User: The target is a hemerythrin-like metal-binding protein from Rhodospirillales.

Target sequence: MIPRHAVIRWGEALLLGVGFVDHDHCEAVEMINRLAAATPPERLELTRTFTRHCVEHFAREEAMMVKTGFFALDPHRDEHRRVIAELEDVIRALEAGETCDEYFAVDLPQWFLEHRATMDYVTSGYALDHGWTE

Starting minibinder: MSRRERVEEKLREFAEEARRLLEEGGEGYLEELVEAIEEYAEEAGSDPELLSELFRISLELIRKYVKDPRERVEVAAAVLRAIGREAKEALSR

Predicted structure:
Amino acid sequence: MIPRHAVIRWGEALLLGVGFVDHDHCEAVEMINRLAAATPPERLELTRTFTRHCVEHFAREEAMMVKTGFFALDPHRDEHRRVIAELEDVIRALEAGETCDEYFAVDLPQWFLEHRATMDYVTSGYALDHGWTE
Amino acid sequence: MSRRERVEEKLREFAEEARRLLEEGGEGYLEELVEAIEEYAEEAGSDPELLSELFRISLELIRKYVKDPRERVEVAAAVLRAIGREAKEALSR
Repeated sequence: MIPRHAVIRWGEALLLGVGFVDHDHCEAVEMINRLAAATPPERLELTRTFTRHCVEHFAREEAMMVKTGFFALDPHRDEHRRVIAELEDVIRALEAGETCDEYFAVDLPQWFLEHRATMDYVTSGYALDHGWTE
Repeated sequence: MSRRERVEEKLREFAEEARRLLEEGGEGYLEELVEAIEEYAEEAGSDPELLSELFRISLELIRKYVKDPRERVEVAAAVLRAIGREAKEALSR
């Protein structure tokens, strides 16, 4: 039996220092790894669950951006909207019988790692500098 | 020319320079891009709206012109973190 390999390895290198962000990101990584390993029949429900997690996480992060006055709130929120729309498109494709293999194996993990390393890094750092304590 | 008109012109100048650097590449282009960010941020002062526009335009240009995913993450991280540093420094003034 060949052991499963995660497409994203969770670890200290991914931490941003904001408690809820790091917790939500850990759960997101677990879901992304499940989706990458999932068979096509499993993907629809798992994607719906992941989308709900993203909506809830984005709402918490956007509230932090508002409270701390994050200068780039608008472009970061726009990216959140784009990603949710993309997930909704993937859900429709899965409902139509597509498997979306490349999305789950490549595109989604790549997006998460890029988004965390860039927009979330700046957002979380700014929040900590402006008195966010969670 | 008003301060706002001057800063808007600087943003267009940044966008043109950034486009050339990202499209053509070359050794040291990222350092030049970060330098251009610092010049714009100095002219923009502490204005969060102007720094937000810099952030948005930089992201758009990077996505358009940096095709390799690994390079795109490296470039975007360097650029957006530089803007974040400028925003932090503006608050300290």

Model: All structures and binding effects discussed here are computed, not measured.

User: Binder E31, on helix 2, has no steady target contact. Is E31D predicted to help, hinder, or neither?

Model: It hinders predicted binding, so the starting design remains the incumbent. D31 makes no lasting contact either. Binder R72 gains packing against target E114 and binder L91 loses target Y126, but the cause is unclear.

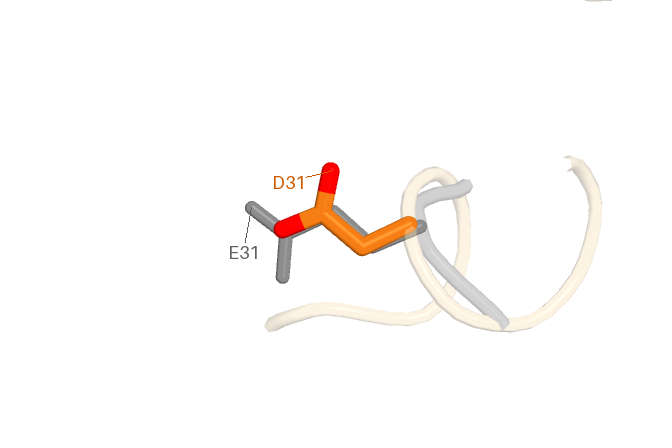
E31D, with no target residue near enough to draw; close-ups show old side chains gray, new ones orange and target residues blue. Throughout, dashed lines are the polar contacts of just the one model drawn; the text counts only contacts that most of the models share.

User: Binder V73, on helix 4, rests against target E114. Is V73D modelled to bind more tightly or more loosely?

Model: Far more loosely, with no reliable pose predicted. Aspartate probably trades useful packing for repulsion from that glutamate.

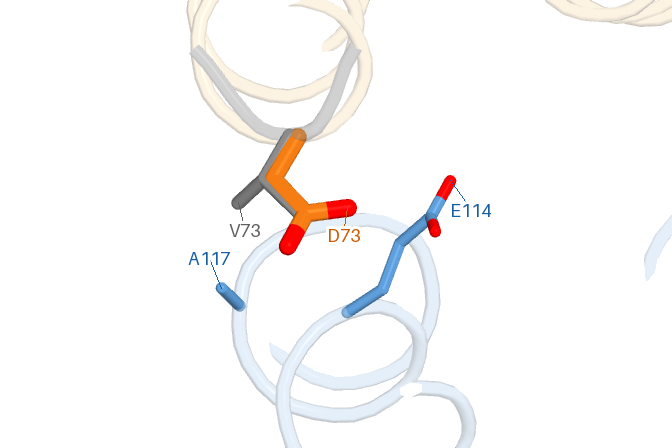
V73D overlaid on the earlier pose, beside target E114 and A117.

User: Binder R63 pairs with target E79 near R82, binder A76 meets target T118, binder L80 grazes target T118, M119 and V122, and binder L91 contacts target Y126 and H130. After R63W, A76I, L80Y and L91Q, does predicted binding go down?

Model: Yes, sharply, and no convincing complex emerges. Crowding and a lost salt bridge are plausible causes, though no single replacement can be blamed.

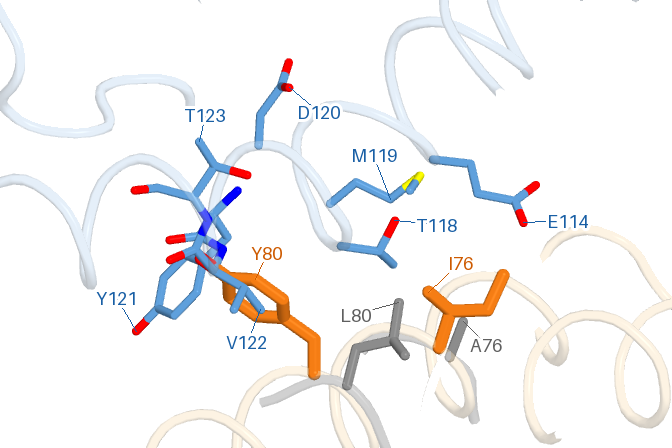
L80Y and A76I overlaid on the earlier pose, near target T118, M119 and V122.

User: Binder L59, on helix 3, lies against target M119. Is a candidate combining L59M with R63D, L80N and L91Q predicted to bind worse?

Model: Yes, far worse, and its placement is uncertain. Binder D63 may repel target E79, while two leucines turn polar, but these effects cannot be separated.

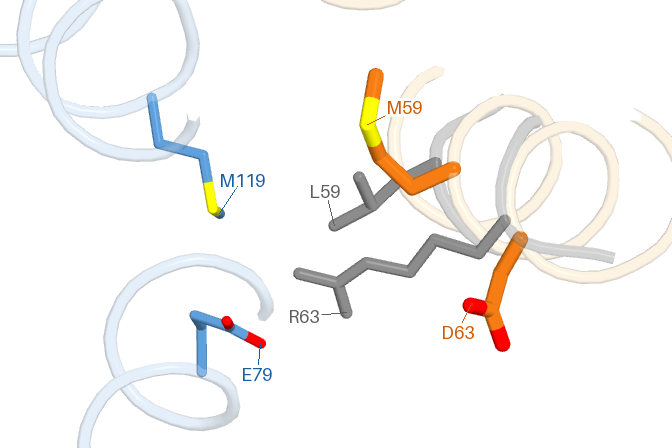
L59M and R63D overlaid on the earlier pose, with target E79 and M119.

User: Binder L51 contacts target F71, whose backbone hydrogen-bonds to binder S52, and binder A77 brushes target A117 and T118. Does a candidate with L51K, S52T, L59P and A77K retain less predicted affinity?

Model: Yes, much less, without a dependable pose. Proline may disrupt helix 3, and the lysines may bury charge; none is tested alone.

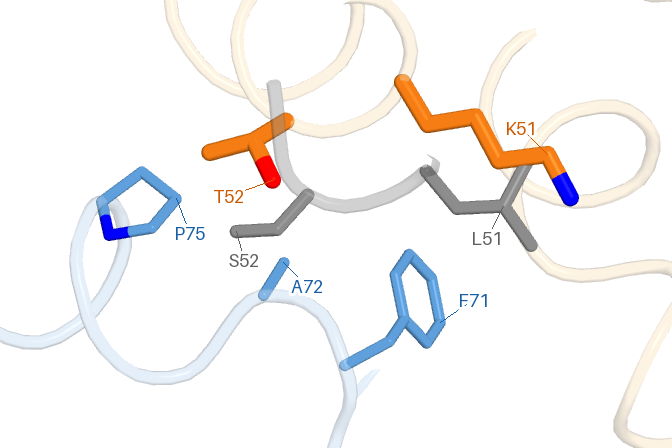
S52T and L51K beside target F71, A72 and P75.

User: Would L59H alone, at that contact with target M119, likely compromise the binder's hold?

Model: Unlikely; the predicted hold tightens, and this candidate becomes the incumbent. H59 keeps the contact, and binder R72 gains packing against target E114, although binder A76 and L91 lose theirs. Histidine may suit a spot between nonpolar M119 and charged E79 on the target.

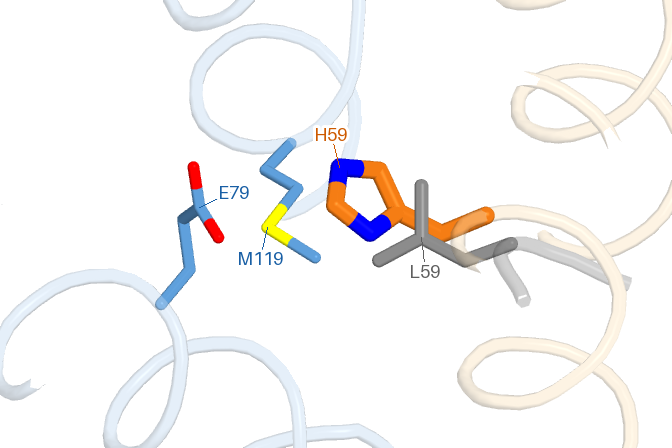
L59H beside target E79 and M119.

User: Binder P48, on helix 3, only skims target F71. What is the predicted verdict on P48E?

Model: A hindrance, although E48 packs against that ring. An acid may be a poor neighbour for the aromatic face and nearby backbone carbonyls.

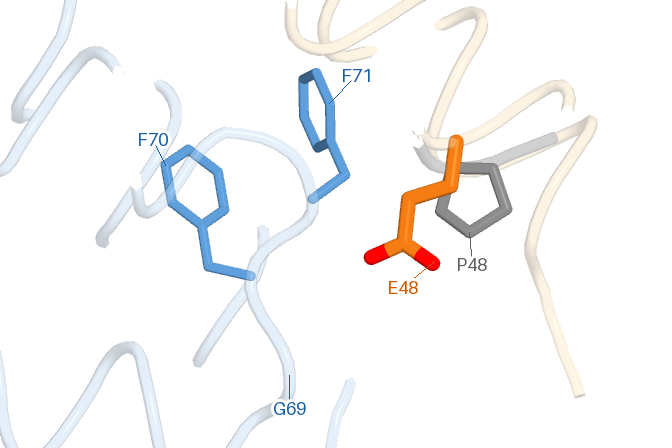
P48E beside target G69, F70 and F71.

User: Is P48K, replacing the same proline, expected to bind more tightly or more loosely?

Model: More tightly, so K48 joins H59 in the incumbent. It hydrogen-bonds to the backbone of target G69, and binder L91 regains target Y126. Lysine can donate a bond to a carbonyl, unlike proline or glutamate, which may explain the difference.

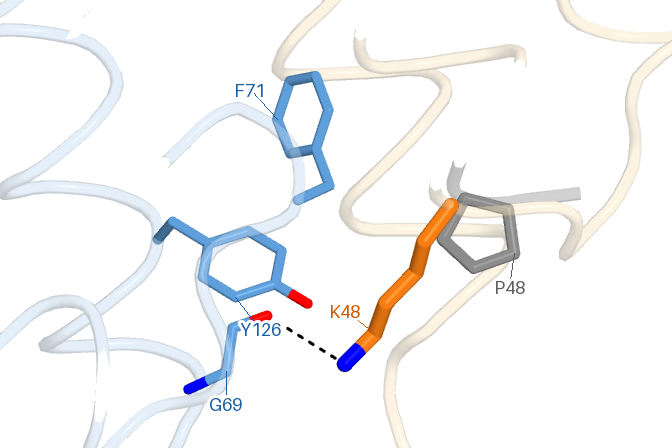
P48K beside target G69, F71 and Y126.

User: Binder L80, on helix 4, now sits against target T118. Does predicted binding drop with L80M?

Model: Yes, it drops. M80 keeps that contact and binder K48 adds one with target F71, so the contacts leave the loss unexplained.

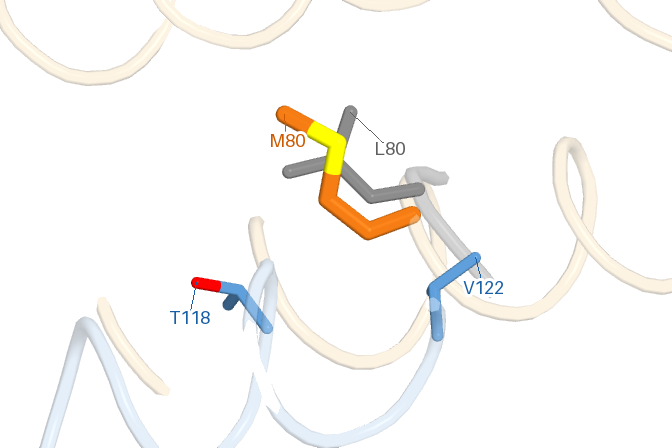
L80M beside target T118 and V122.

User: Binder R85, also on helix 4, has no lasting target contact. Is R85K predicted to be worse?

Model: No, it is about equivalent, and the incumbent stays. K85 preserves the charge and likewise finds no partner.

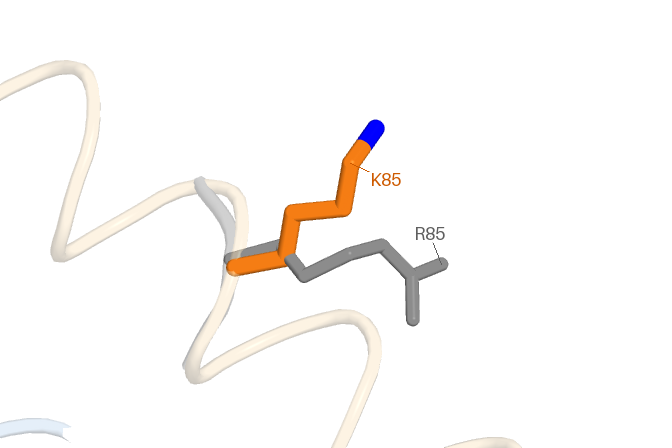
R85K, with no target residue close enough to show.

User: Binder K48 bonds to target G69, binder V73 meets target E114, and binder A76 and A77 both graze target T118. Do K48H, V73H, A76T and A77N together leave less predicted affinity?

Model: Yes, far less, with no trustworthy pose. Losing the lysine's bond or crowding helix 4 with polar groups could each contribute.

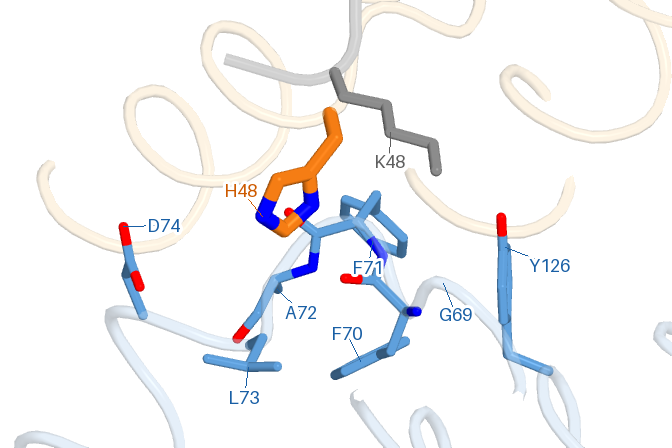
K48H overlaid on the earlier pose, near target G69, F71 and Y126.

User: Binder A87, on helix 4, nestles against target F71. Would A87R be expected to weaken the hold?

Model: Yes, severely. R87 still touches the ring and binder K48 gains contact with it, but binder L91 loses its own. A long, charged side chain probably disturbs packing that alanine permits.

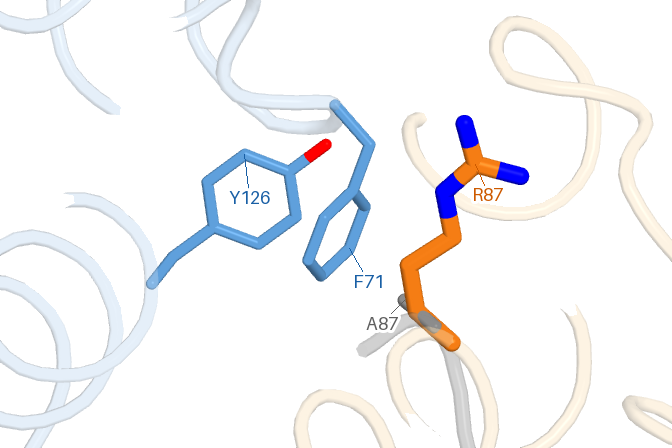
A87R beside target F71 and Y126.

User: Binder R72, on helix 4, forms a salt bridge with target E114. Is R72H a predicted help, a hindrance, or neither?

Model: Neither, really, so R72 stays. H72 hydrogen-bonds to and packs against that glutamate. Binder R63 also gains contact with target R82, and the backbone of binder P69 bonds to target Q110, perhaps offsetting the lost bridge.

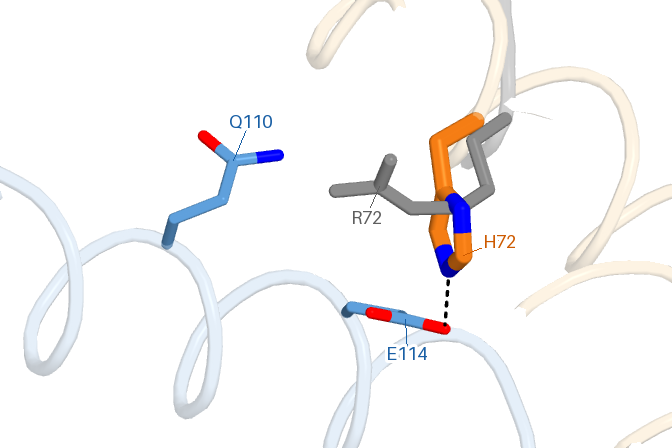
R72H beside target Q110 and E114.

User: Binder V34 and E43 on helix 2 and R70 on helix 4 lack steady target contacts, while binder V73 touches target E114. With V34L, E43K, R70E and V73L, is modelled binding tighter or looser?

Model: Tighter, and all four enter the incumbent. Only L73 contacts the target, still at E114. Leucine may cover that side chain's nonpolar stem better, but the other replacements could matter through helix stability or charge.

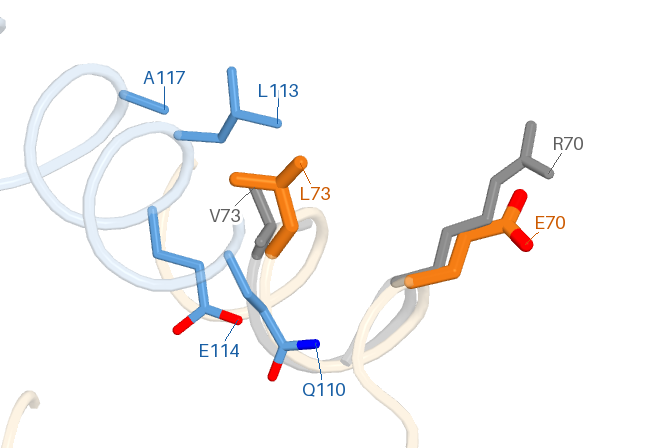
V73L and R70E near target Q110, L113, E114 and A117.

User: Binder P69, early in helix 4, leans on target Q110. Does predicted binding fall after P69G?

Model: No, it stays level, and proline is kept. G69 only brushes target Q110 and E114, while binder R63 gains a salt bridge with the latter, possibly compensating.

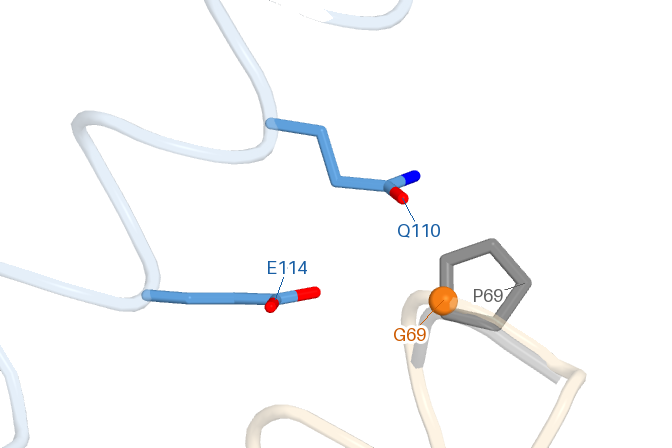
P69G beside target Q110 and E114.

User: Binder F55, on helix 3, contacts target F71, A72, P75, M119 and V122. Is F55A computed to bind worse than the incumbent?

Model: Yes, far worse. A55 scarcely reaches target F71 and A72. Removing the ring probably leaves a gap in the middle of this hydrophobic patch.

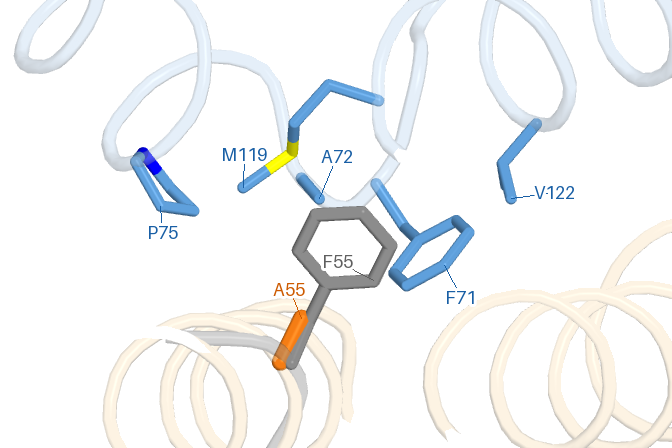
F55A among target F71, A72, P75, M119 and V122.

User: Binder E17, on helix 1, has no regular target partner. Does E17K retain less predicted affinity?

Model: No, about the same, and the incumbent stands. K17 has no partner either, which probably makes the charge reversal tolerable.

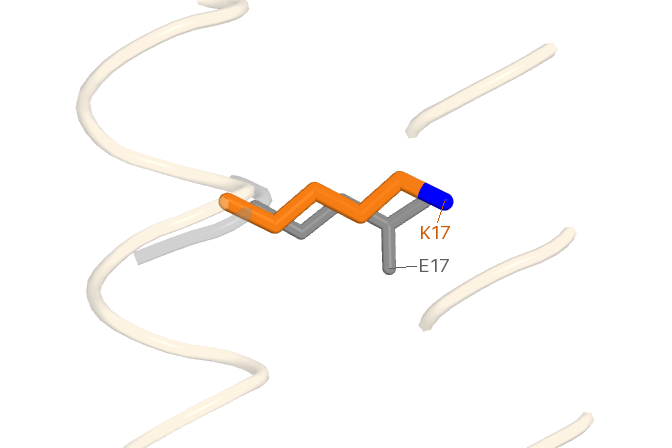
E17K, with no target residue within drawing range.

User: Binder V7 and A18 on helix 1 and A90 on helix 4 lack steady target contacts, while binder K48 engages target G69 and F71. Would V7I, A18I, K48E and A90L likely compromise the hold?

Model: Yes, the predicted hold weakens. E48 loses the backbone bond and hardly meets the ring, while the others stay out of contact. This agrees with P48E, although the glutamate's share is not isolated here.

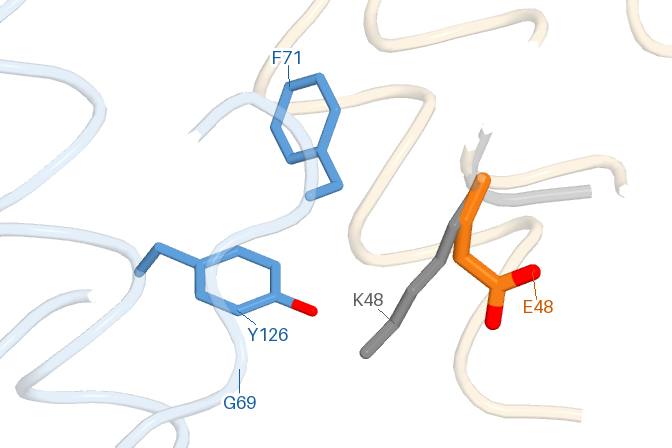
K48E beside target G69, F71 and Y126.

User: Binder E31 still has no steady target contact. On the present incumbent, is E31D predicted to help, hinder, or neither?

Model: Neither, and it is not adopted. D31 again makes no lasting contact, so its earlier penalty may depend on the surrounding sequence or reflect variation between predictions.

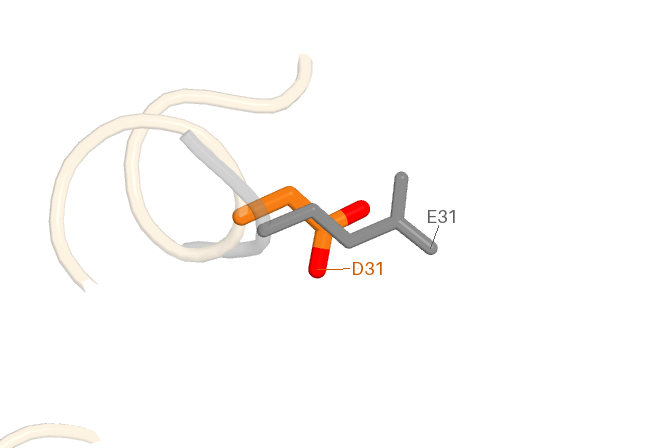
E31D in the later incumbent, with no target residue near enough to draw.

User: Which design comes out best, and what does this target want?

Model: The best carries V34L, E43K, P48K, L59H, R70E and V73L, and is predicted to bind far better than the start, with a confidently modelled interface.

Its sequence: MSRRERVEEKLREFAEEARRLLEEGGEGYLEELLEAIEEYAEKAGSDKELLSELFRISHELIRKYVKDPEERLEVAAAVLRAIGREAKEALSR

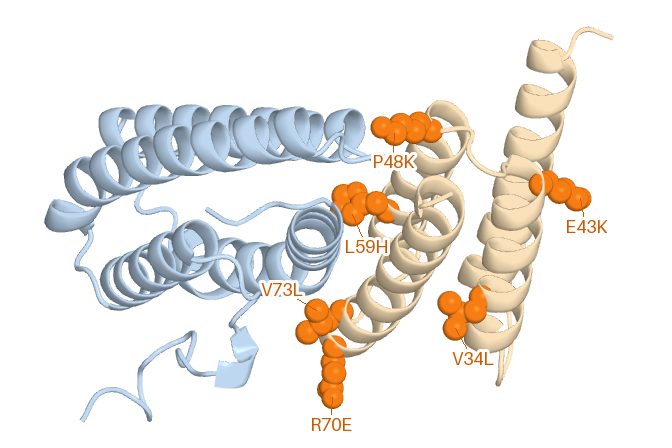
The final complex, with the target pale blue, the binder pale orange and side chains changed from the start as orange spheres.

The predictions favor a nonpolar center built from binder helices 3 and 4. A large aromatic at binder position 55 spans the patch from target F71 to M119, while binder L51, I83, a small A87 and L91 surround target F71. Against target T118, binder position 80 does better with leucine than methionine, and binder position 73 suits a nonpolar side chain.

Around that center they favor matched polar groups: histidine at binder position 59 beside target M119, and lysine at binder position 48 reaching the backbone of target G69. Binder S52 and R81 also bond to the target's backbone. Binder R56, R63, R72 and K88 pair with target D78, E79, E114 and D129 respectively, though histidine serves about as well at 72.

On the binder, the predictions argue against shrinking F55, putting a bulky charge at 87, or placing acids at 48 or 73. Every candidate that replaces several interface residues at once is also predicted to bind far worse.